# Fitting a helical minibinder to a DinB family protein

A binder for this site on the DinB family protein of *Planktothrix agardhii* has to cover a broad, largely hydrophobic helical surface while accommodating the polar side chains and loop backbone within and around it. Burying nonpolar groups is generally favorable, whereas burying a polar group costs energy unless a new partner replaces the water it loses.

Target sequence: MTHPLIAHFQLLARYNALANQRIYSACAELTDAERKQIRPAFFKSIHNTLNHIMVGDRLWMNRFSCDEMTSTGLDTILYEDFDQLWQNRQIEDTKIEDFFQHLDEIKFD

Starting binder sequence: MSDEEDEEYIERYSKFFESFKEIIKVIKGGKLNDKDEEIFEEAEKIAKKIIKKLKKYLKKKKKKKFSLAEMALSKLLMILPKIPFLPQ

Backbone model:
Amino acid sequence: MTHPLIAHFQLLARYNALANQRIYSACAELTDAERKQIRPAFFKSIHNTLNHIMVGDRLWMNRFSCDEMTSTGLDTILYEDFDQLWQNRQIEDTKIEDFFQHLDEIKFD
Amino acid sequence: MSDEEDEEYIERYSKFFESFKEIIKVIKGGKLNDKDEEIFEEAEKIAKKIIKKLKKYLKKKKKKKFSLAEMALSKLLMILPKIPFLPQ
């Protein structure tokens, strides 16, 4: 029987993966120039914003998995190429989903 | 990863939230409809509450263990700006 809070995390991880697939599919319809165009936004472009989300996700996933942390600046552009960014987004979402699929109550203690 | 990096991320989250709103506008043809705007405003209120709680947890953080509350709150922060793209 799955602890109710763990089931909640599994649902949120699934929603995250679905939302990212929809967002990246829509961004793929833009040209690379449009994704990188400077806009009135703090992270300047769509491409930069998507990279910042990836940095944030890796920050929290490293904390959850107890891996040794590597220092990465919050403004780091992990992937300049959109196809690589999207491929690695999919890999990251799979890791997040797998983490919560295999999480049980013992790991919280 | 240091506590200072976590605090910096949390403090920059409101700016990230606004940047993500611009992405949604571009994808949806330049404007959010009234329903999406309402959803975004409510998500922003929830995010501000979550940020306050995460700041408290980071000040009380114990070495190398993460509470269920930290995991829940950080996951909600990652999802909140994406709500307009979630299935109905």
């Amino acid at each position: 029987m799955t602890h109710p809070l763990i089931a909640h995390f599994q649902l949120l991880a699934r929603y995250n993966a679905l939302a990212n697939q929809r967002i990246y599919s829509a961004c793929a319809e833009l040209t690379d120039a449009e994704r990188k165009q400077i806009r009135p936004a703090f992270f300047k472009s769509i491409h930069n914003t998507l990279n910042h989300i990836m940095v944030g996700d890796r920050l929290w996933m490293n904390r959850f998995s107890c891996d040794e942390m590597t220092s990465t600046g919050l403004d780091t552009i992990l992937y300049e190429d959109f196809d690589q960014l999207w491929q690695n987004r999919q890999i990251e979402d799979t890791k997040i989903e797998d983490f919560f699929q295999h999480l049980d109550e013992i790991k919280f203690d | 990863m240091s506590d200072e990096e976590d605090e910096e991320y949390i403090e920059r989250y409101s700016k990230f939230f606004e940047s993500f709103k611009e992405i949604i506008k571009v994808i949806k043809g330049g404007k959010l409809n009234d329903k999406d705007e309402e959803i975004f405003e409510e998500a922003e209120k929830i995010a501000k509450k979550i940020i306050k709680k995460l700041k408290k947890y980071l000040k009380k953080k114990k070495k190398k263990k993460f509470s269920l509350a930290e995991m829940a709150l950080s996951k909600l922060l990652m999802i909140l700006p994406k709500i307009p793209f979630l299935p109905q």

The 88-residue minibinder meets the target mainly through two helices. Helix 1 runs from target L59 and R63, past I53, to the loop around target F42. Helix 3 runs from target F9 and F64 toward N16, N20 and R22. Each design makes one or two replacements in the binder and is compared with the best design so far. All structures and changes in binding are computed from models of the interface, and none is measured.

## The start of helix 1 and the aromatic patch under helix 3

The first design, E5L in helix 1, comes out level with the starting design in the prediction. The glutamate only grazes target S71 and L74, whereas leucine rests against target L59 and L74. The added nonpolar contact brings no clear benefit, perhaps because it lies at the rim of the interface, and the replacement is not kept.

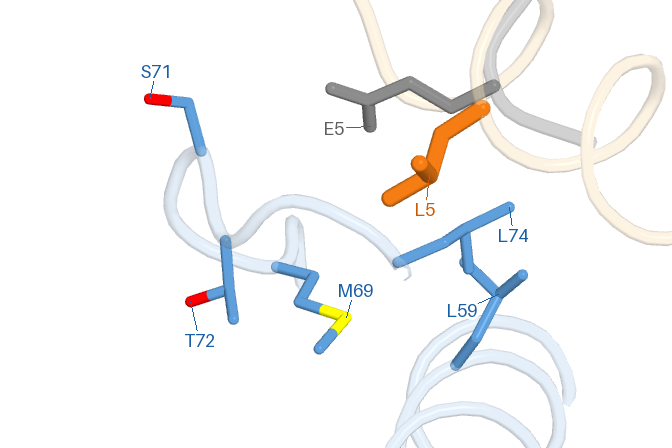
Binder E5L, with the old side chain in gray, the new one in orange, and target residues including L59, S71 and L74 in blue. The close-ups each come from a single predicted structure, whose polar contacts are dashed; only those that persist from model to model count as bonds in the text.

E8S/M71V is computed to be essentially neutral. In helix 1, serine keeps only a trace of the glutamate's contact with target L74. In helix 3, valine stays against target F9 and F64 but exchanges F99 and F108 for F100. Binder S19 also loses its hydrogen bond to target F43. The replacements may each be tolerated or may offset one another, and the starting design remains the best so far.

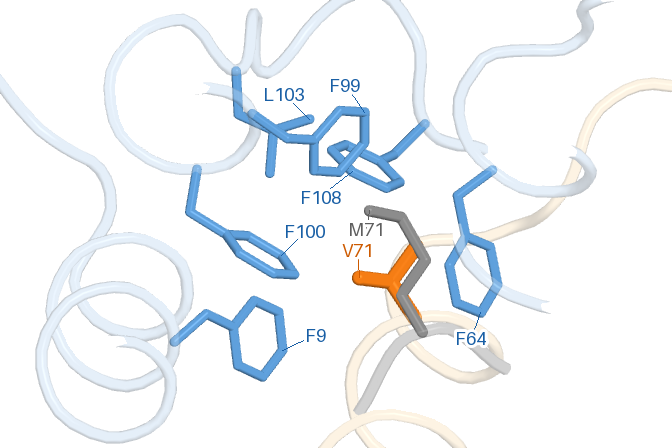
Binder M71V among target F9, F64, F99, F100, L103 and F108.

With Y9K/K15Q, both in helix 1, the design comes out far behind in the prediction. Binder Y9 originally lies across target H52, G56, L59 and L74, and binder K15 leans on target F42. The variant cannot be placed reliably on the target, so its contacts are unknown. Exchanging a broad ring for a flexible, charged chain is a plausible cost, but its effect cannot be separated from that of K15Q.

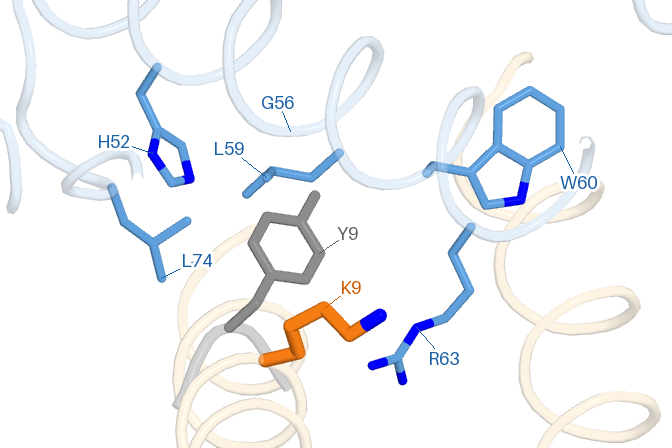
Binder Y9K with target H52, G56, L59, W60, R63 and L74.

## The target's F42 loop and the neighboring helices

S19D, in helix 1, is computed to be favorable. Serine already forms hydrogen bonds to the backbone of target F42 and F43. Aspartate keeps these, adds a hydrogen bond to target T49, and fits more closely against A41 and F42. A short carboxylate can accept hydrogen bonds from backbone amides and a hydroxyl at once, which probably explains its fit here. Elsewhere, binder I10 gains contact with target W60, and binder E22 with target R39. This becomes the best design so far, and S19D is carried forward.

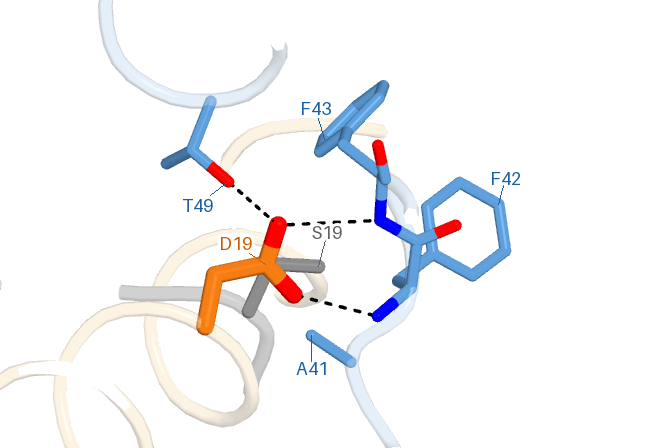
Binder S19D beside target A41, F42, F43 and T49.

On that background, F20M comes out far behind in the prediction. The phenylalanine in helix 1 sits against target I23 and I53, and methionine hardly reaches either. Since both side chains are nonpolar, the result suggests that this spot needs the bulk and shape of the ring as well as its hydrophobicity.

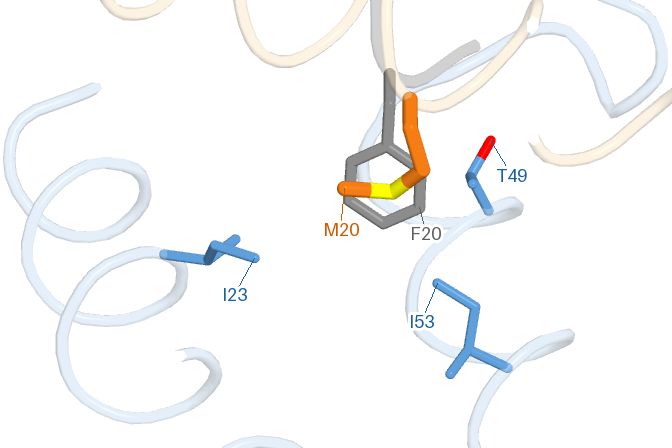
Binder F20M facing target I23, T49 and I53.

F85Y, at the end of helix 3, is computed to be strongly unfavorable. Tyrosine preserves the backbone hydrogen bond to target R22 and the contact with target I23, and it adds packing against R22 and A26. However, binder D19 loses its hydrogen bond to target T49, and binder E8 leaves target L74. Accommodating the hydroxyl may shift the binder as a whole, since the local contacts do not explain the loss.

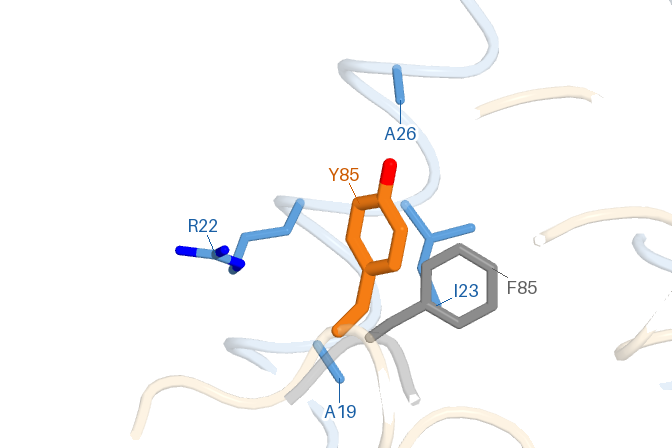
Binder F85Y near target A19, R22, I23 and A26.

Replacing binder I23 with leucine, I23L, puts the design far behind in the prediction. This helix 1 isoleucine meets target I46, and the leucine variant yields no dependable model of the complex. The two residues have the same size and differ in branching, so the site may be sensitive to shape.

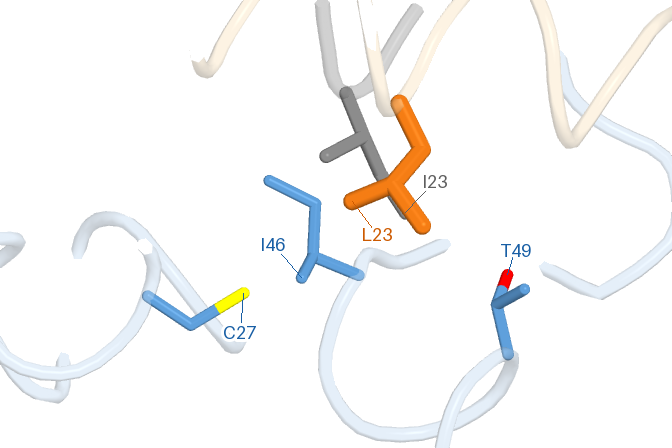
Binder I23L with target C27, I46 and T49.

M78A, in helix 3, is computed to be highly unfavorable. Methionine extends to target D57, whereas with alanine the binder's placement is uncertain. Cutting the side chain back to a methyl group would plausibly leave a gap between the proteins.

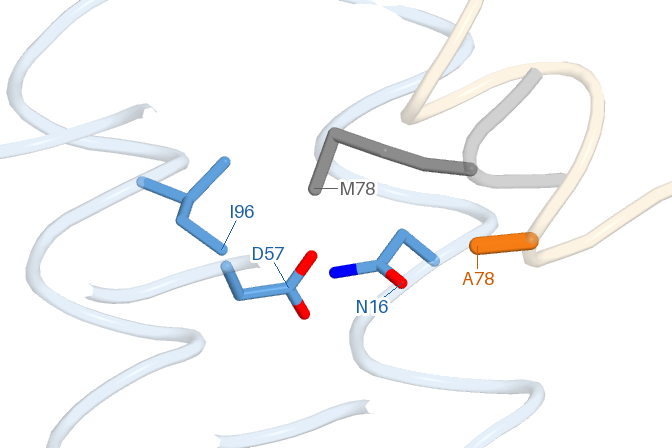
Binder M78A with target N16, D57 and I96.

The pair D19E/K61M comes out far behind in the prediction, without a trustworthy bound structure. Binder K61 lies in a loop and has no steady target contact, while D19 is hydrogen-bonded to target F42, F43 and T49. Glutamate keeps the charge, but its extra methylene may carry the carboxylate past those partners. This makes D19E the likelier cause, although K61M may contribute.

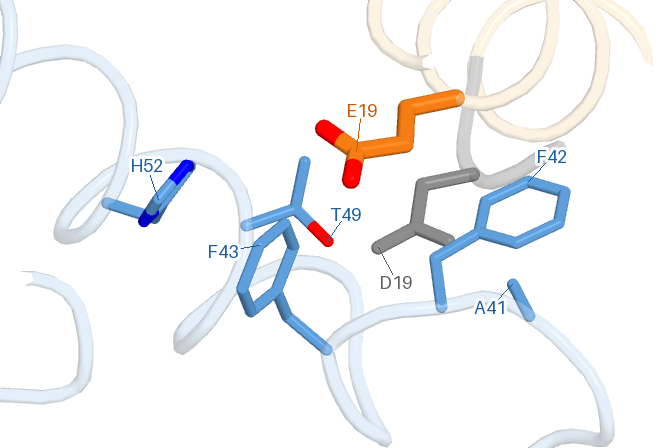
Binder D19E beside target A41, F42, F43, T49 and H52.

For K82R in helix 3, the computed effect is strongly unfavorable. Lysine forms hydrogen bonds to target N16 and N20 while its aliphatic stem lies along target A19 and I23. Arginine retains that packing and the bond to N20 but loses N16, and binder K75 separates from target L12 and A13. The compact ammonium group seems to fit between the asparagines better than a wide, flat guanidinium.

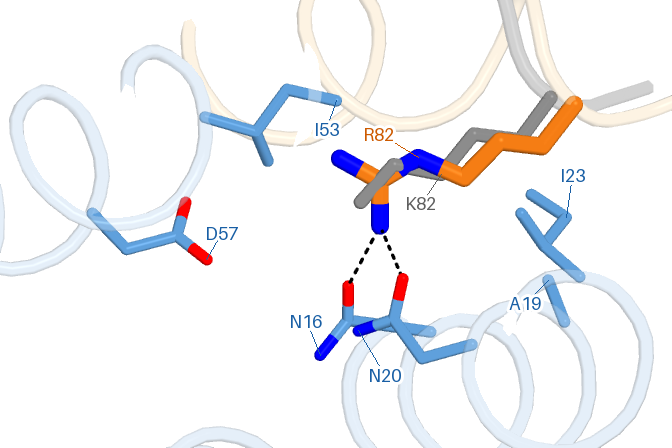
Binder K82R with target residues including N16, A19, N20 and I23.

F20T leaves the design far behind in the prediction. Threonine gives up the ring's contact with target I23 and only brushes I53, and the hydrogen bond from binder D19 to target T49 disappears. Together with F20M, this suggests that neither a flexible nonpolar chain nor a small polar one fills the space that phenylalanine occupies.

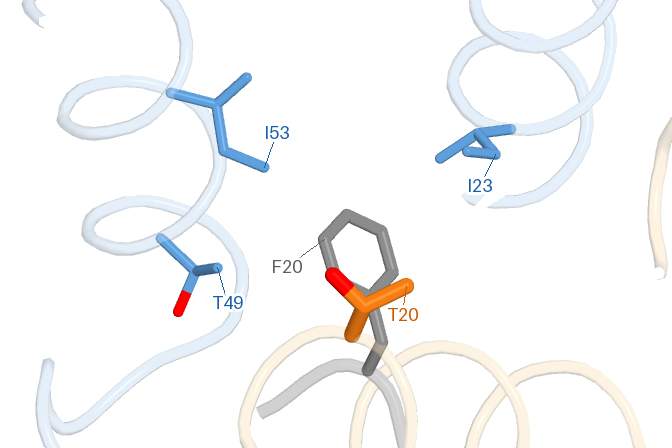
Binder F20T facing target I23, T49 and I53.

## The surfaces around target W60 and L12

E5A, made on the design carrying only S19D, is computed to be very unfavorable. Binder E5 has just a glancing contact with target L74, yet the alanine variant cannot be positioned with confidence. The contacts do not explain this result. Leucine is tolerated here in the starting design, so a simple need for negative charge is doubtful.

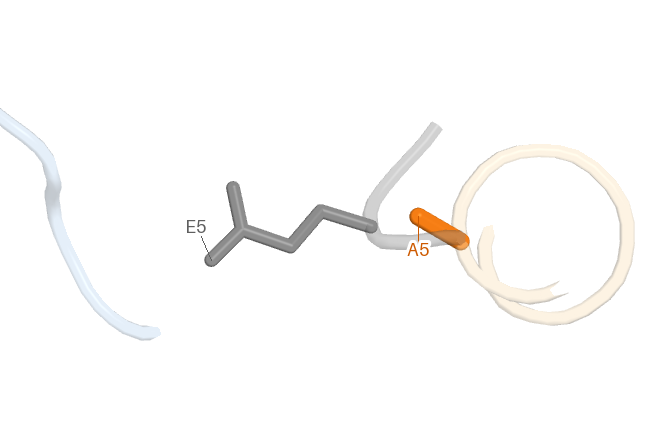
Binder E5A, with no target residue close enough to be drawn.

Y9D comes out behind in the prediction. In the best design so far, this tyrosine covers target G56, L59 and L74 and forms a hydrogen bond to the G56 backbone. Aspartate trades these interactions for a salt bridge with target R63, and binder E8 loses contact with target L74. The ion pair apparently does not repay the loss of aromatic packing.

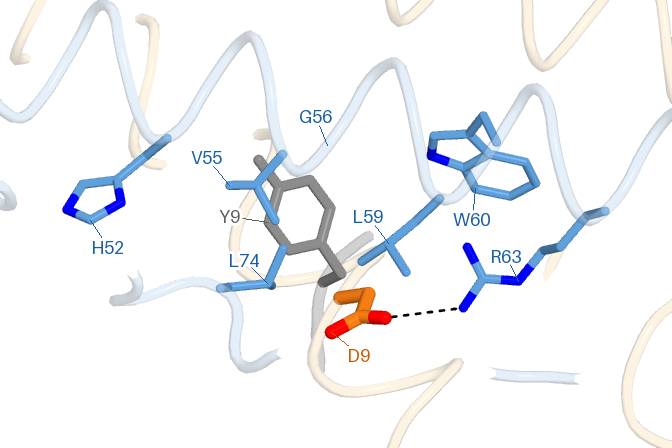
Binder Y9D with target residues including G56, L59, R63 and L74.

Combining two helix 1 replacements as D19Q/V26M is computed to be strongly unfavorable, and no reliable complex emerges. Glutamine is longer than the aspartate that engages the target's F42 loop, and it lacks the charge. Methionine is longer than the valine that nestles among target L30, R39 and I46. Either could disturb the fit, although it is suggestive that both designs with a lengthened residue 19 fare poorly.

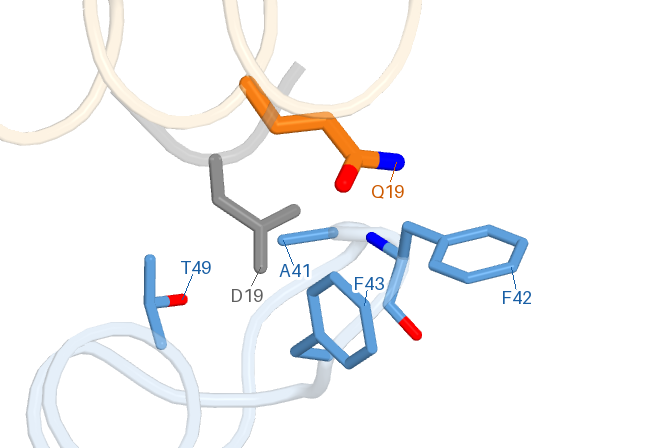
Binder D19Q beside target A41, F42, F43 and T49.

With I10N in helix 1, the design falls far behind in the prediction. Isoleucine lies against target W60, whereas asparagine finds no steady partner, and binder F20 also loses contact with target I23. A polar amide is probably a poor substitute for hydrocarbon beside the indole ring, and asparagine's low helix propensity may add to the cost.

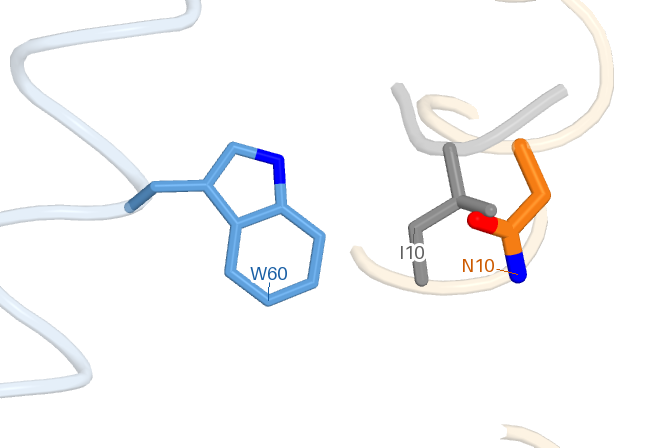
Binder I10N next to target W60.

Y9F/E18Y is computed to be unfavorable. Phenylalanine keeps the contacts with target G56, L59 and L74 and adds W60, but it has no hydroxyl to bond to the G56 backbone. Farther along helix 1, E18 skims target F42, while the new tyrosine has no lasting contact. Binder E22 also parts from target R39. The missing hydrogen bond may matter, but this design does not isolate it.

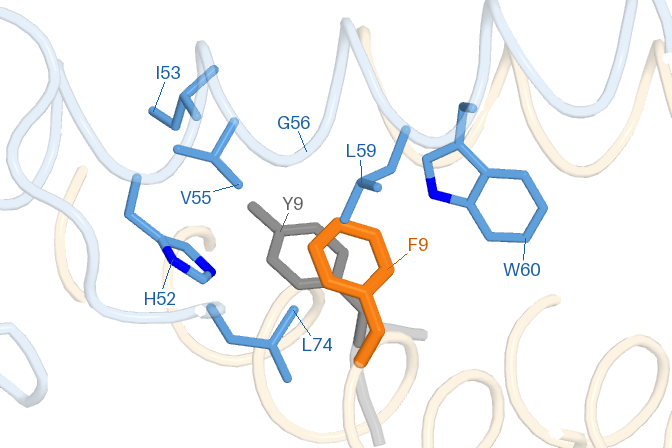
Binder Y9F with target residues including G56, L59, W60 and L74.

In helix 3, I79L comes out far behind in the prediction. Both isomers touch target N16, so the local contacts offer little explanation. The losses appear elsewhere, as binder I10, R12 and K75 separate from target W60, F43 and A13, respectively. Altered branching may change how both helices sit on the target.

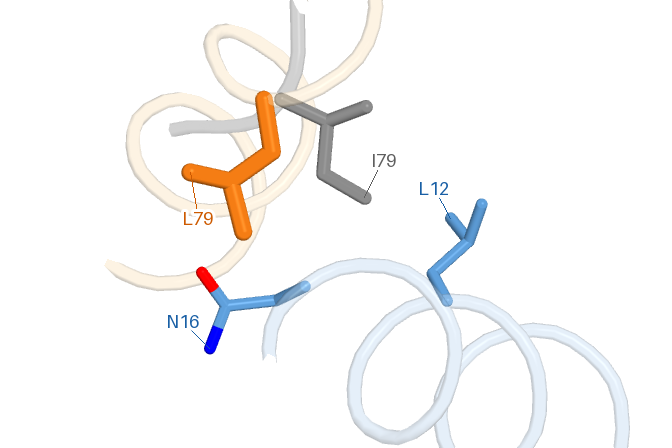
Binder I79L near target L12 and N16.

D6L/K75L comes out far ahead in the prediction. In helix 1, leucine gives up the aspartate's salt bridge with target R63 and instead lies against target L59, W60 and R63. Binder D3 takes over the salt bridge, and binder E5 gains a hydrogen bond to target S71 and a contact with L59, which binder Y9 no longer touches. In helix 3, leucine keeps the lysine's contacts with target L12 and F100 and exchanges A13 for F9. Both replacements put hydrocarbon where a charged group lay near nonpolar surface, which probably improves packing and lowers the cost of shedding water. Neither is tested alone, so the gain belongs to the pair, and both are kept.

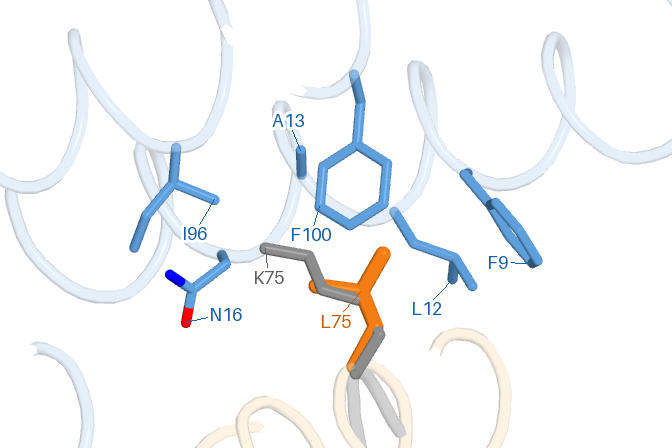
Binder K75L among target residues including F9, L12, A13 and F100.

## The interface as a whole

The best design overall is D6L/S19D/K75L. It comes out far ahead of the starting design in the prediction, and its interface is modelled with confidence.

Final binder sequence: MSDEELEEYIERYSKFFEDFKEIIKVIKGGKLNDKDEEIFEEAEKIAKKIIKKLKKYLKKKKKKKFSLAEMALSLLLMILPKIPFLPQ

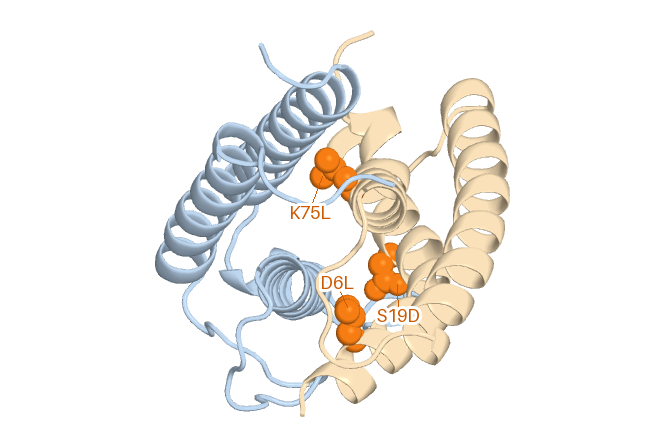
The final complex, with the target in pale blue, the binder in pale orange, and the side chains introduced by D6L/S19D/K75L as orange spheres.

The predictions favor a binder that presents nonpolar side chains to the target's hydrophobic patches. Leucines at binder positions 6 and 75, taken together, suit the surfaces around target W60 and F9, while binder D3 supplies a charged partner for target R63 at the edge. Along helix 1, the preferred residues among those tried are tyrosine at 9, isoleucine at 10 and 23, and phenylalanine at 20. Along helix 3, they are methionine at 78, isoleucine at 79 and phenylalanine at 85. Binder F16, F66 and L68 also cover hydrophobic surface, although their importance is untested.

Polar groups are favored where their reach matches specific partners. Aspartate at binder position 19 engages the target's F42 and F43 backbone together with T49, and lysine at binder position 82 bridges target N16 and N20.

The predictions argue against shrinking the packing residues or making them polar, against arginine at position 82 and, less certainly, against lengthening residue 19. They also give no reason to assume that a conservative replacement is safe. I23L, I79L and F85Y are each computed to be strongly unfavorable, which suggests that this target selects for side-chain shape as well as chemical class.